Researcher: The target is a MoaD/ThiS family protein from an Armatimonadota bacterium, possibly one domain of it: MDAMKVEVRLFGSLREYLPQDARGHRAFVELDDGSTVHSLLQRLGVPNISYVVTVNDEAVDALHQLQDGDVVSVFPPIAGG

The starting binder is a nanobody, numbered sequentially along its chain: QVQLQESGGGLVQAGGSLRLSCAASGSTVSDNDVTWYRQAPGKQREWVATMTRGGRGVYASSVEGRFTLSRDNAKNTVYLQMNSLKPEDTAVYYCNLDDDGVDYWGQGTQVTVSS

Structure prediction before any mutation:
Amino acid sequence: MDAMKVEVRLFGSLREYLPQDARGHRAFVELDDGSTVHSLLQRLGVPNISYVVTVNDEAVDALHQLQDGDVVSVFPPIAGG
Amino acid sequence: QVQLQESGGGLVQAGGSLRLSCAASGSTVSDNDVTWYRQAPGKQREWVATMTRGGRGVYASSVEGRFTLSRDNAKNTVYLQMNSLKPEDTAVYYCNLDDDGVDYWGQGTQVTVSS
Repeated sequence: MDAMKVEVRLFGSLREYLPQDARGHRAFVELDDGSTVHSLLQRLGVPNISYVVTVNDEAVDALHQLQDGDVVSVFPPIAGG
Repeated sequence: QVQLQESGGGLVQAGGSLRLSCAASGSTVSDNDVTWYRQAPGKQREWVATMTRGGRGVYASSVEGRFTLSRDNAKNTVYLQMNSLKPEDTAVYYCNLDDDGVDYWGQGTQVTVSS
């Protein structure tokens, strides 16, 4: 029964993927231990598109493993560099 | 009671610069994400840039490299420096702050870029 809870914050057009119990641009999401950024975004139904993700204000990739209490921010696609 | 006041908009020629300000009261800009949105006539409100509470600026691809966020905590104000302005940047610019799950919006400031 080990689960973790993260705070997710979605910006711009991504706000449409927030759960119905979201407040403002943020919601809390329960995940299994060992879940990644990719797991979170799949759970929310966010399309597999290019976006910027930060965890606790540090940029990460989709394979980044999440921990209980993490704050995950997801921003709409930026120009490819 | 949280209030946001945008200022700094105006009329400018293409290639020019403007600096927008979002001054907050009743909430602290360094404790919350502060986001700029814009809305042109007949279009949906569009995300422009976010100053995260940790001080990181994140930008939409349409403005990256031209717009820069900064923050003055003593004045409780977030700034959007807009350089190399284009007619497509013409819009009402809105400041948004989410404090404890509640969105607050300013009244907006008009930016008009003439060709």

Where do they meet?

Modeller: The site spans the target's strands and nearby loops. Target Phe11 and Phe75 form a hydrophobic patch, met by binder Trp47, Thr50 and Val58. Target Arg9, Arg15 and Arg26 pair with binder Asp33, Asp103 and Asp98, respectively. Every structure and outcome here comes from computation, and no affinity is measured.

Researcher: The first mutant carries G54K, V58L and D103H. Gly54 grazes target Asp57, Val58 rests on target Phe75, and Asp103 pairs with target Arg15 while touching Gly24. What happens?

Modeller: Computed binding goes down sharply, and no reliable pose emerges. Histidine is mostly uncharged, so losing the salt bridge may contribute, but three simultaneous swaps leave the cause open.

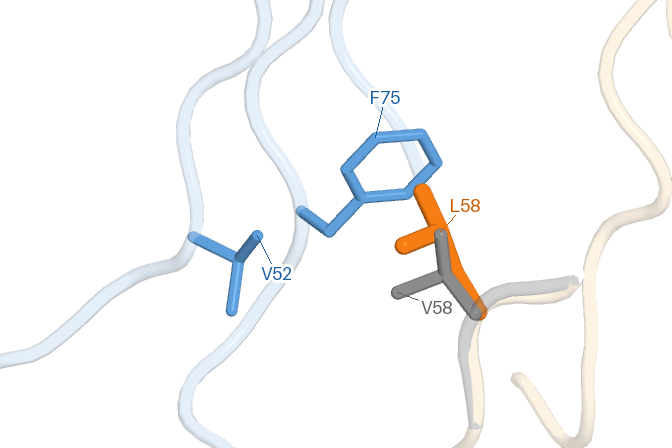
V58L near target Val52 and Phe75, with the old side chain gray, the new one orange and target residues blue. These views use one predicted model apiece and draw its polar contacts as dashes; the description keeps to bonds found in a majority of the models.

Researcher: What about D33P, R53I and R56G? Asp33 bridges to target Arg9, lies against Phe11 and hydrogen-bonds to His25. Arg53 sits near the like charge of target Arg9, and Arg56 skims target Thr54, Asp57 and Ala59.

Modeller: This mutant underperforms in silico, with its placement uncertain. Isoleucine removes a repulsion, but proline sacrifices a salt bridge and constrains CDR1, which could outweigh any relief.

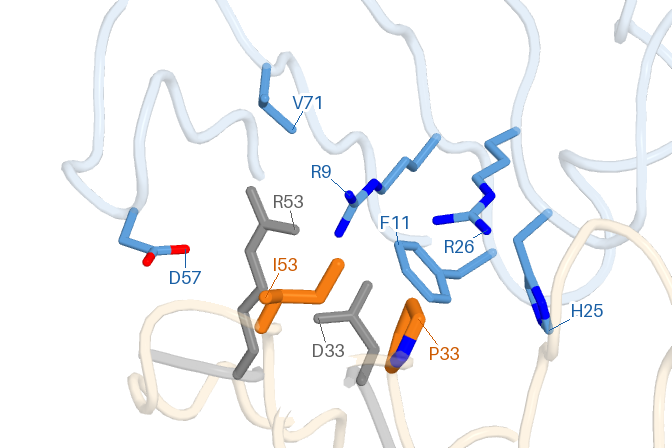
D33P and R53I with target Arg9, Phe11, His25 and Asp57.

Researcher: And T50S, G54T and D103S? Thr50 touches both target phenylalanines, Gly54 is at the edge of target Asp57, and Asp103 pairs with target Arg15.

Modeller: The modelled interface deteriorates, leaving no dependable pose. Serine lacks both threonine's methyl group and aspartate's charge, so packing and charge pairing may each suffer.

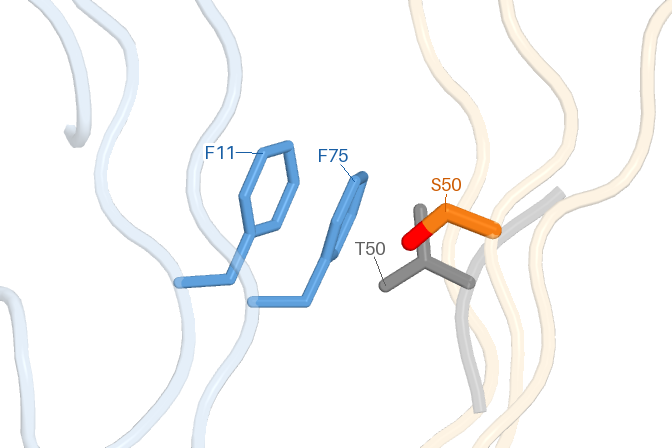
T50S beside target Phe11 and Phe75.

Researcher: Take D33L with D98S. Asp33 pairs with target Arg9. Asp98, in CDR3, pairs with target Arg26 and hydrogen-bonds to both His25 and Arg26.

Modeller: The pair is predicted to be strongly deleterious, and the binder has no settled position. Two target arginines lose their acidic partners at once, a plausible cause.

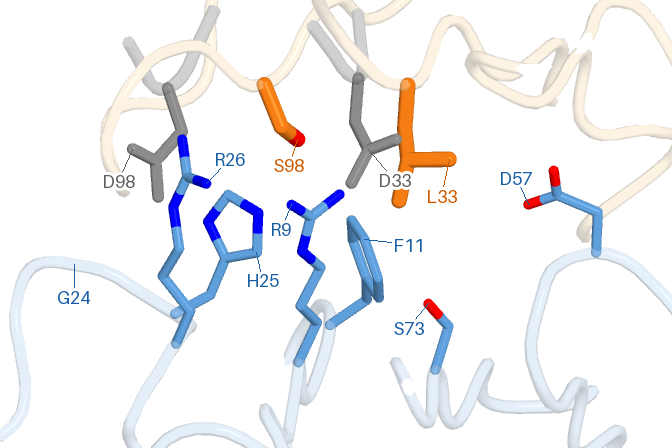
D33L and D98S among target Arg9, Phe11, His25 and Arg26.

Researcher: Suppose those same aspartates, facing target Arg9 and Arg26, get D33S and D98P.

Modeller: Computed binding again goes down steeply, without a trustworthy pose. Both charges are gone, and proline also lacks the backbone NH that can donate a hydrogen bond.

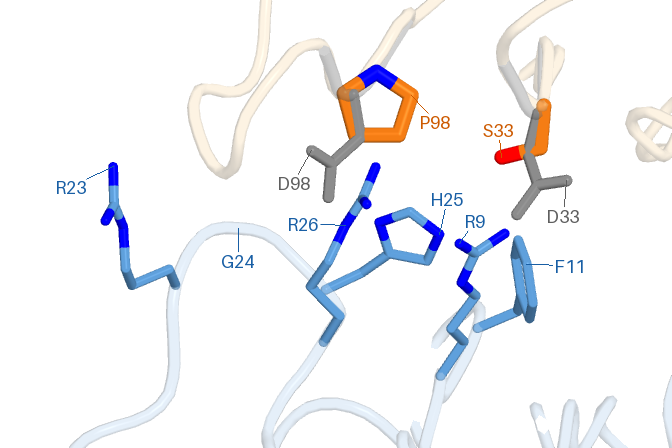
D33S and D98P near target Arg9, Phe11, His25 and Arg26.

Researcher: Next come D33E, Y59D and D98F. The aspartates hold those same salt bridges, and Tyr59 only brushes target Ile78.

Modeller: The mutant underperforms badly in silico and cannot be placed with confidence. Glutamate keeps the charge at 33 but reaches further, while phenylalanine cannot reproduce Asp98's polar side-chain contacts. We can't tell whether glutamate alone would be tolerated.

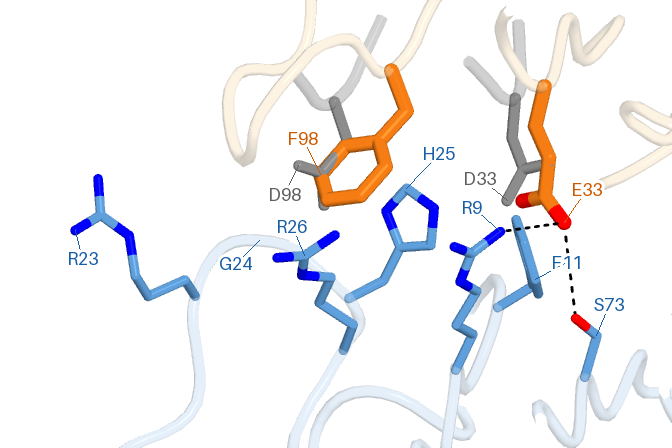
D33E and D98F with target Arg9, Phe11, His25 and Arg26.

Researcher: How about G54R and G101F? Gly54 hardly reaches target Asp57, and Gly101 makes a backbone hydrogen bond with target Gly24.

Modeller: The modelled interface improves, and this becomes the running best. Arg54 forms a salt bridge with target Asp57, while Phe101 lies against target Gly24 and hydrogen-bonds through its backbone to His25. The binder shifts: its Arg56 gains target Glu58 and its Asp98 now pairs with target Arg15, though its Thr50 leaves Phe11. Side chains where there were none probably add useful contact, but neither swap is isolated.

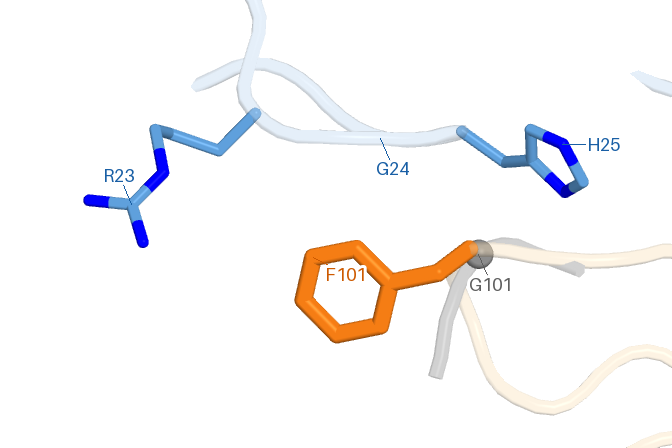
G101F beside target Arg23, Gly24 and His25.

Researcher: On that background, consider D33L, R54Y and F101W. Asp33 still meets target Arg9 and Phe11, Arg54 pairs with target Asp57, and Phe101 touches target Gly24 and His25.

Modeller: Computed binding goes down a long way, and no clear pose remains. Two salt bridges become impossible, which may matter more than anything the added hydrophobic surface offers.

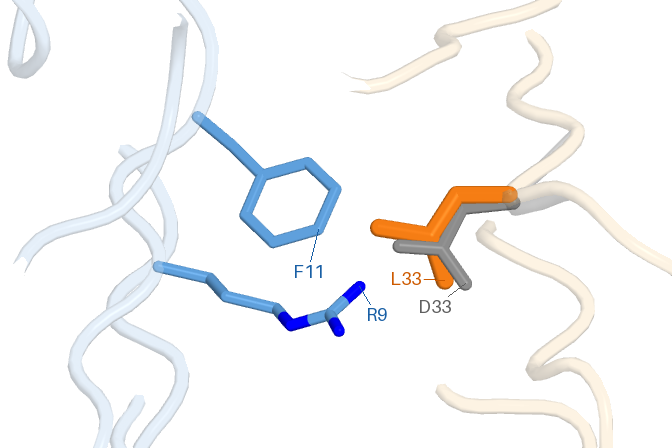
D33L next to target Arg9 and Phe11.

Researcher: What of T50I, T52S and D98K? Thr50 contacts target Phe75, Thr52 hydrogen-bonds to target Asp57, and Asp98 engages target Arg15 and His25.

Modeller: Together they are predicted to be highly deleterious, with no credible pose. Lysine brings positive charge to an arginine-rich surface, so repulsion is a reasonable suspect.

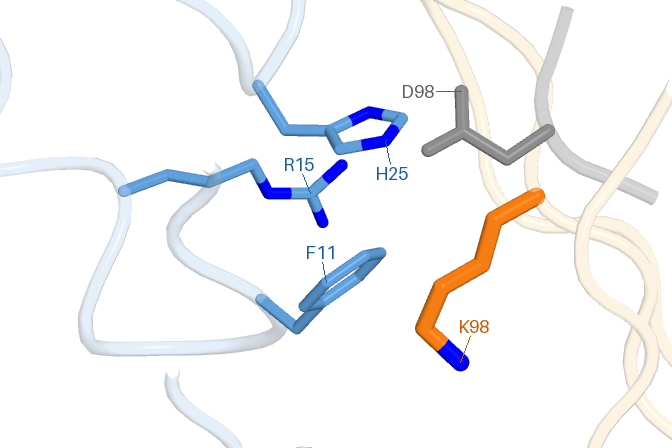
D98K with target Phe11, Arg15 and His25.

Researcher: Then D33Y, T50H and D100S. Asp33 and Asp100 both pair with target Arg9, Asp100 also bonds to the His25 backbone, and Thr50 sits on target Phe75.

Modeller: The modelled interface deteriorates severely, and the pose is unresolved. Target Arg9 loses both acidic partners, and histidine may fit poorly where the smaller threonine sat.

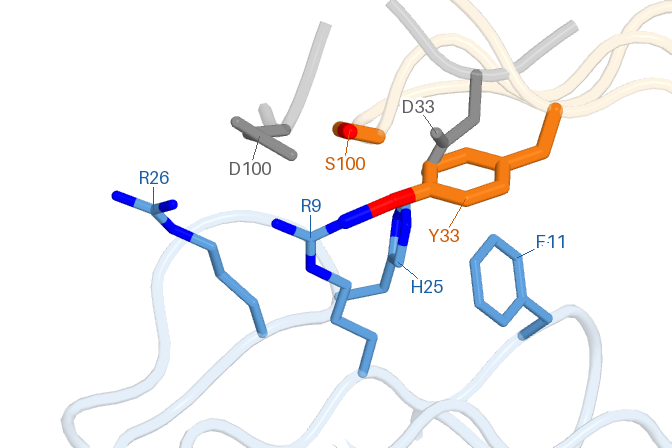
D33Y and D100S around target Arg9, Phe11, His25 and Arg26.

Researcher: And R53Q, R56L and D98S? Arg53 is still close to target Arg9, Arg56 touches target Asp57 and pairs with Glu58, and Asp98 holds target Arg15 and His25.

Modeller: It underperforms the running best in silico, in a shifted pose. Gln53 scarcely reaches target Arg9, Leu56 still touches target Asp57, and Ser98 keeps a hydrogen bond to target His25. The salt bridges from 56 and 98 vanish, probably costing more than the relieved repulsion returns.

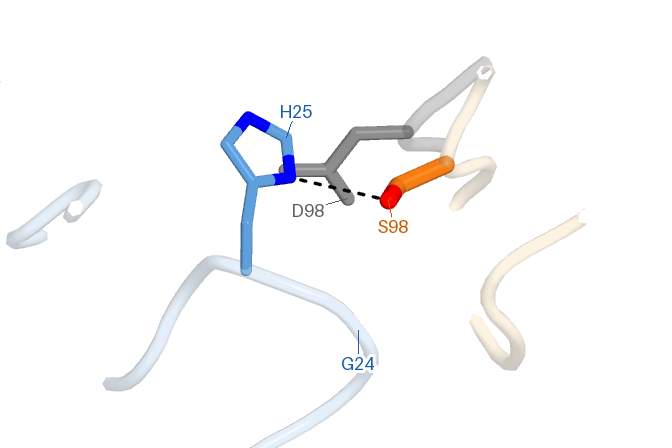
D98S beside target Gly24 and His25.

Researcher: Consider V34M, R53W and D99E. Val34 and Asp99 have no consistent target contact, and Arg53 lies near target Arg9.

Modeller: Computed binding goes up substantially, making this the running best. Trp53 packs against target Arg9, Asn56, Asp57 and Val71. Met34 still has no steady contact, and Glu99 just grazes target Arg26. As the pose shifts, binder Thr50 regains Phe11, Arg56 pairs with target Asp57, Asp98 returns to target Arg26, and Phe101 lies on target Arg26, Ala27 and Phe28. Tryptophan is the likeliest contributor, replacing a repulsion with a broad ring suited to lying against arginine, though no mutant tests it alone.

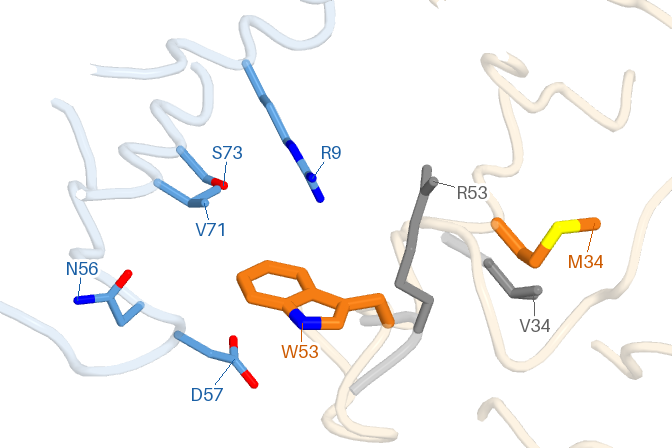
R53W and V34M, with target Arg9, Asn56, Asp57, Val71 and Ser73.

Researcher: From there, what do R54K and D98W do? Arg54 now simply leans on target Asp57, while Asp98 has several hydrogen bonds with target His25 and Arg26, plus the salt bridge.

Modeller: The mutant underperforms heavily in silico, lacking a convincing pose. Lysine preserves the charge at 54, so suspicion falls more on tryptophan displacing a small, well-connected acid.

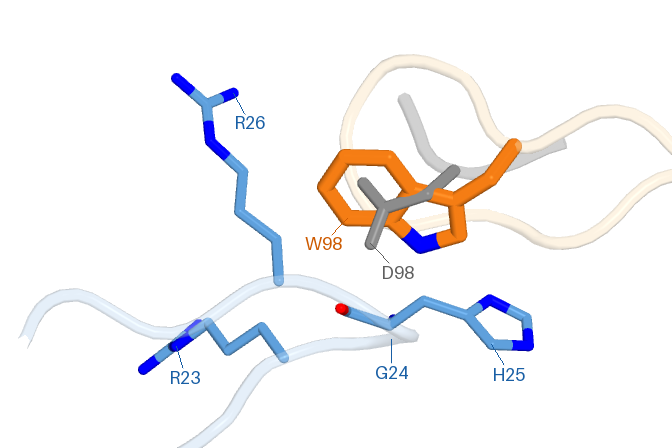
D98W near target Arg23, Gly24, His25 and Arg26.

Researcher: What about T50M and V58Y? Thr50 touches target Phe11 and Phe75, and Val58 touches Phe75 too.

Modeller: The modelled interface deteriorates greatly, and the binder's placement is unclear. Both replacements suit aromatic neighbours in principle, but both are larger, and the patch may have no room.

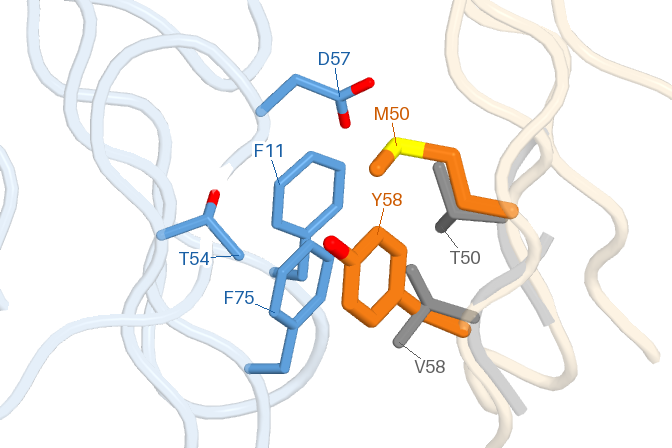
T50M and V58Y with target Phe11, Thr54, Asp57 and Phe75.

Researcher: Now W53M, V58Y and F101D. Trp53 covers target Arg9, Asn56, Asp57 and Val71, Val58 meets target Phe75, and Phe101 lies along target Arg26 to Phe28.

Modeller: This set is predicted to be very deleterious and gives no reliable pose. Removing two packing rings could explain it, but V58Y also appears in the previous mutant and may share responsibility.

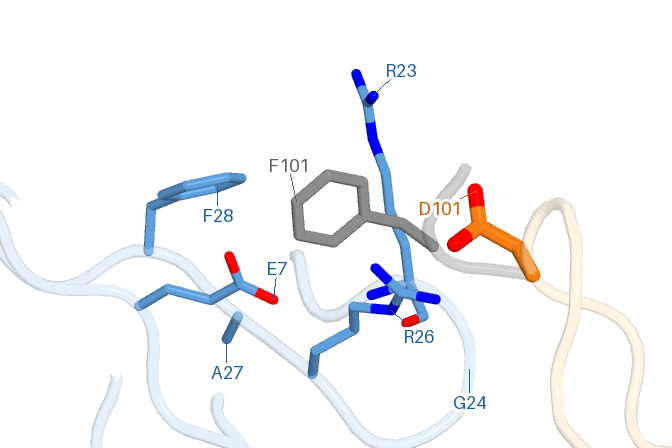
F101D near target Glu7, Arg26, Ala27 and Phe28.

Researcher: And D33R with T52S? Asp33 pairs with target Arg9 and touches Phe11, while Thr52 hydrogen-bonds to and rests against target Asp57.

Modeller: Computed binding goes down markedly, with the pose in doubt. Serine keeps a hydroxyl, whereas arginine turns an attraction to target Arg9 into a likely repulsion, making it the stronger suspect.

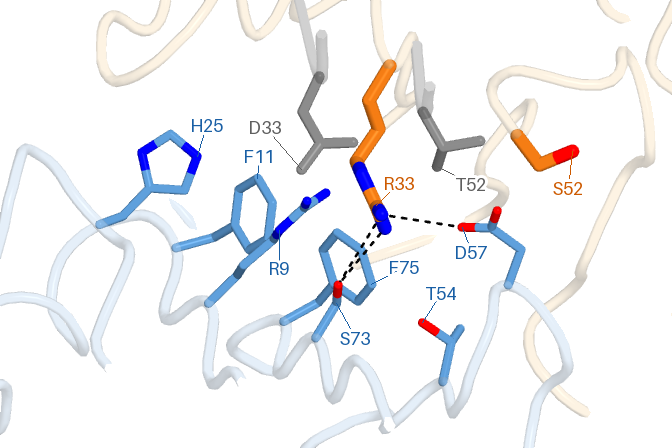
D33R and T52S among target Arg9, Phe11, His25 and Asp57.

Researcher: How do R56Y, V58L and D103S fare? Arg56 has a salt bridge and hydrogen bond to target Asp57, Val58 contacts target Phe75, and Asp103 pairs with target Arg15 while touching Arg23 and Gly24.

Modeller: They underperform in silico by a wide margin, and no firm pose results. Salt bridges are removed on two sides of the site, and leucine may crowd target Phe75.

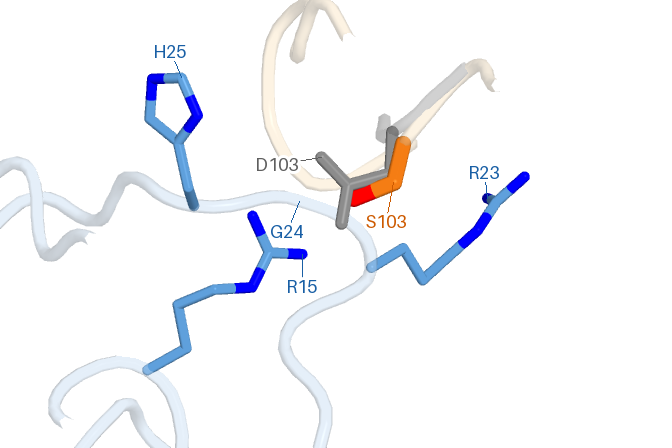
D103S beside target Arg15, Arg23, Gly24 and His25.

Researcher: Which design comes out best overall?

Modeller: The one carrying G54R and G101F, then V34M, R53W and D99E. It far outperforms the start in silico, although its predicted interface is only moderately confident. Its sequence is: QVQLQESGGGLVQAGGSLRLSCAASGSTVSDNDMTWYRQAPGKQREWVATMTWRGRGVYASSVEGRFTLSRDNAKNTVYLQMNSLKPEDTAVYYCNLDEDFVDYWGQGTQVTVSS

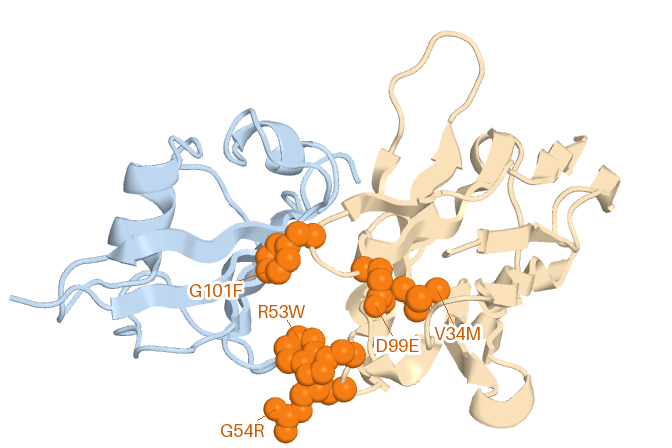
The final complex, with the target pale blue, the binder pale orange and side chains that differ from the start as orange spheres.

Researcher: So what does this target want from a binder?

Modeller: The predictions favor aspartates at binder positions 33, 98 and 103, facing target Arg9, Arg26 and Arg15. Every mutant replacing one of them loses ground, though always alongside other swaps. Around target Asp57, they favor a hydrogen-bonding threonine at 52 and arginines at 54 and 56.

For packing, they favor compact Thr50 and Val58 beside framework Trp47 on the target's phenylalanine patch, with aromatic rings further out: Trp53 against target Arg9 and Val71, and Phe101 along target Arg26 to Phe28. The contacts give Met34 and Glu99 no clear role.

The predictions argue against removing the paired acids, pointing positive charge at the target's arginines, or putting bulkier side chains against target Phe75.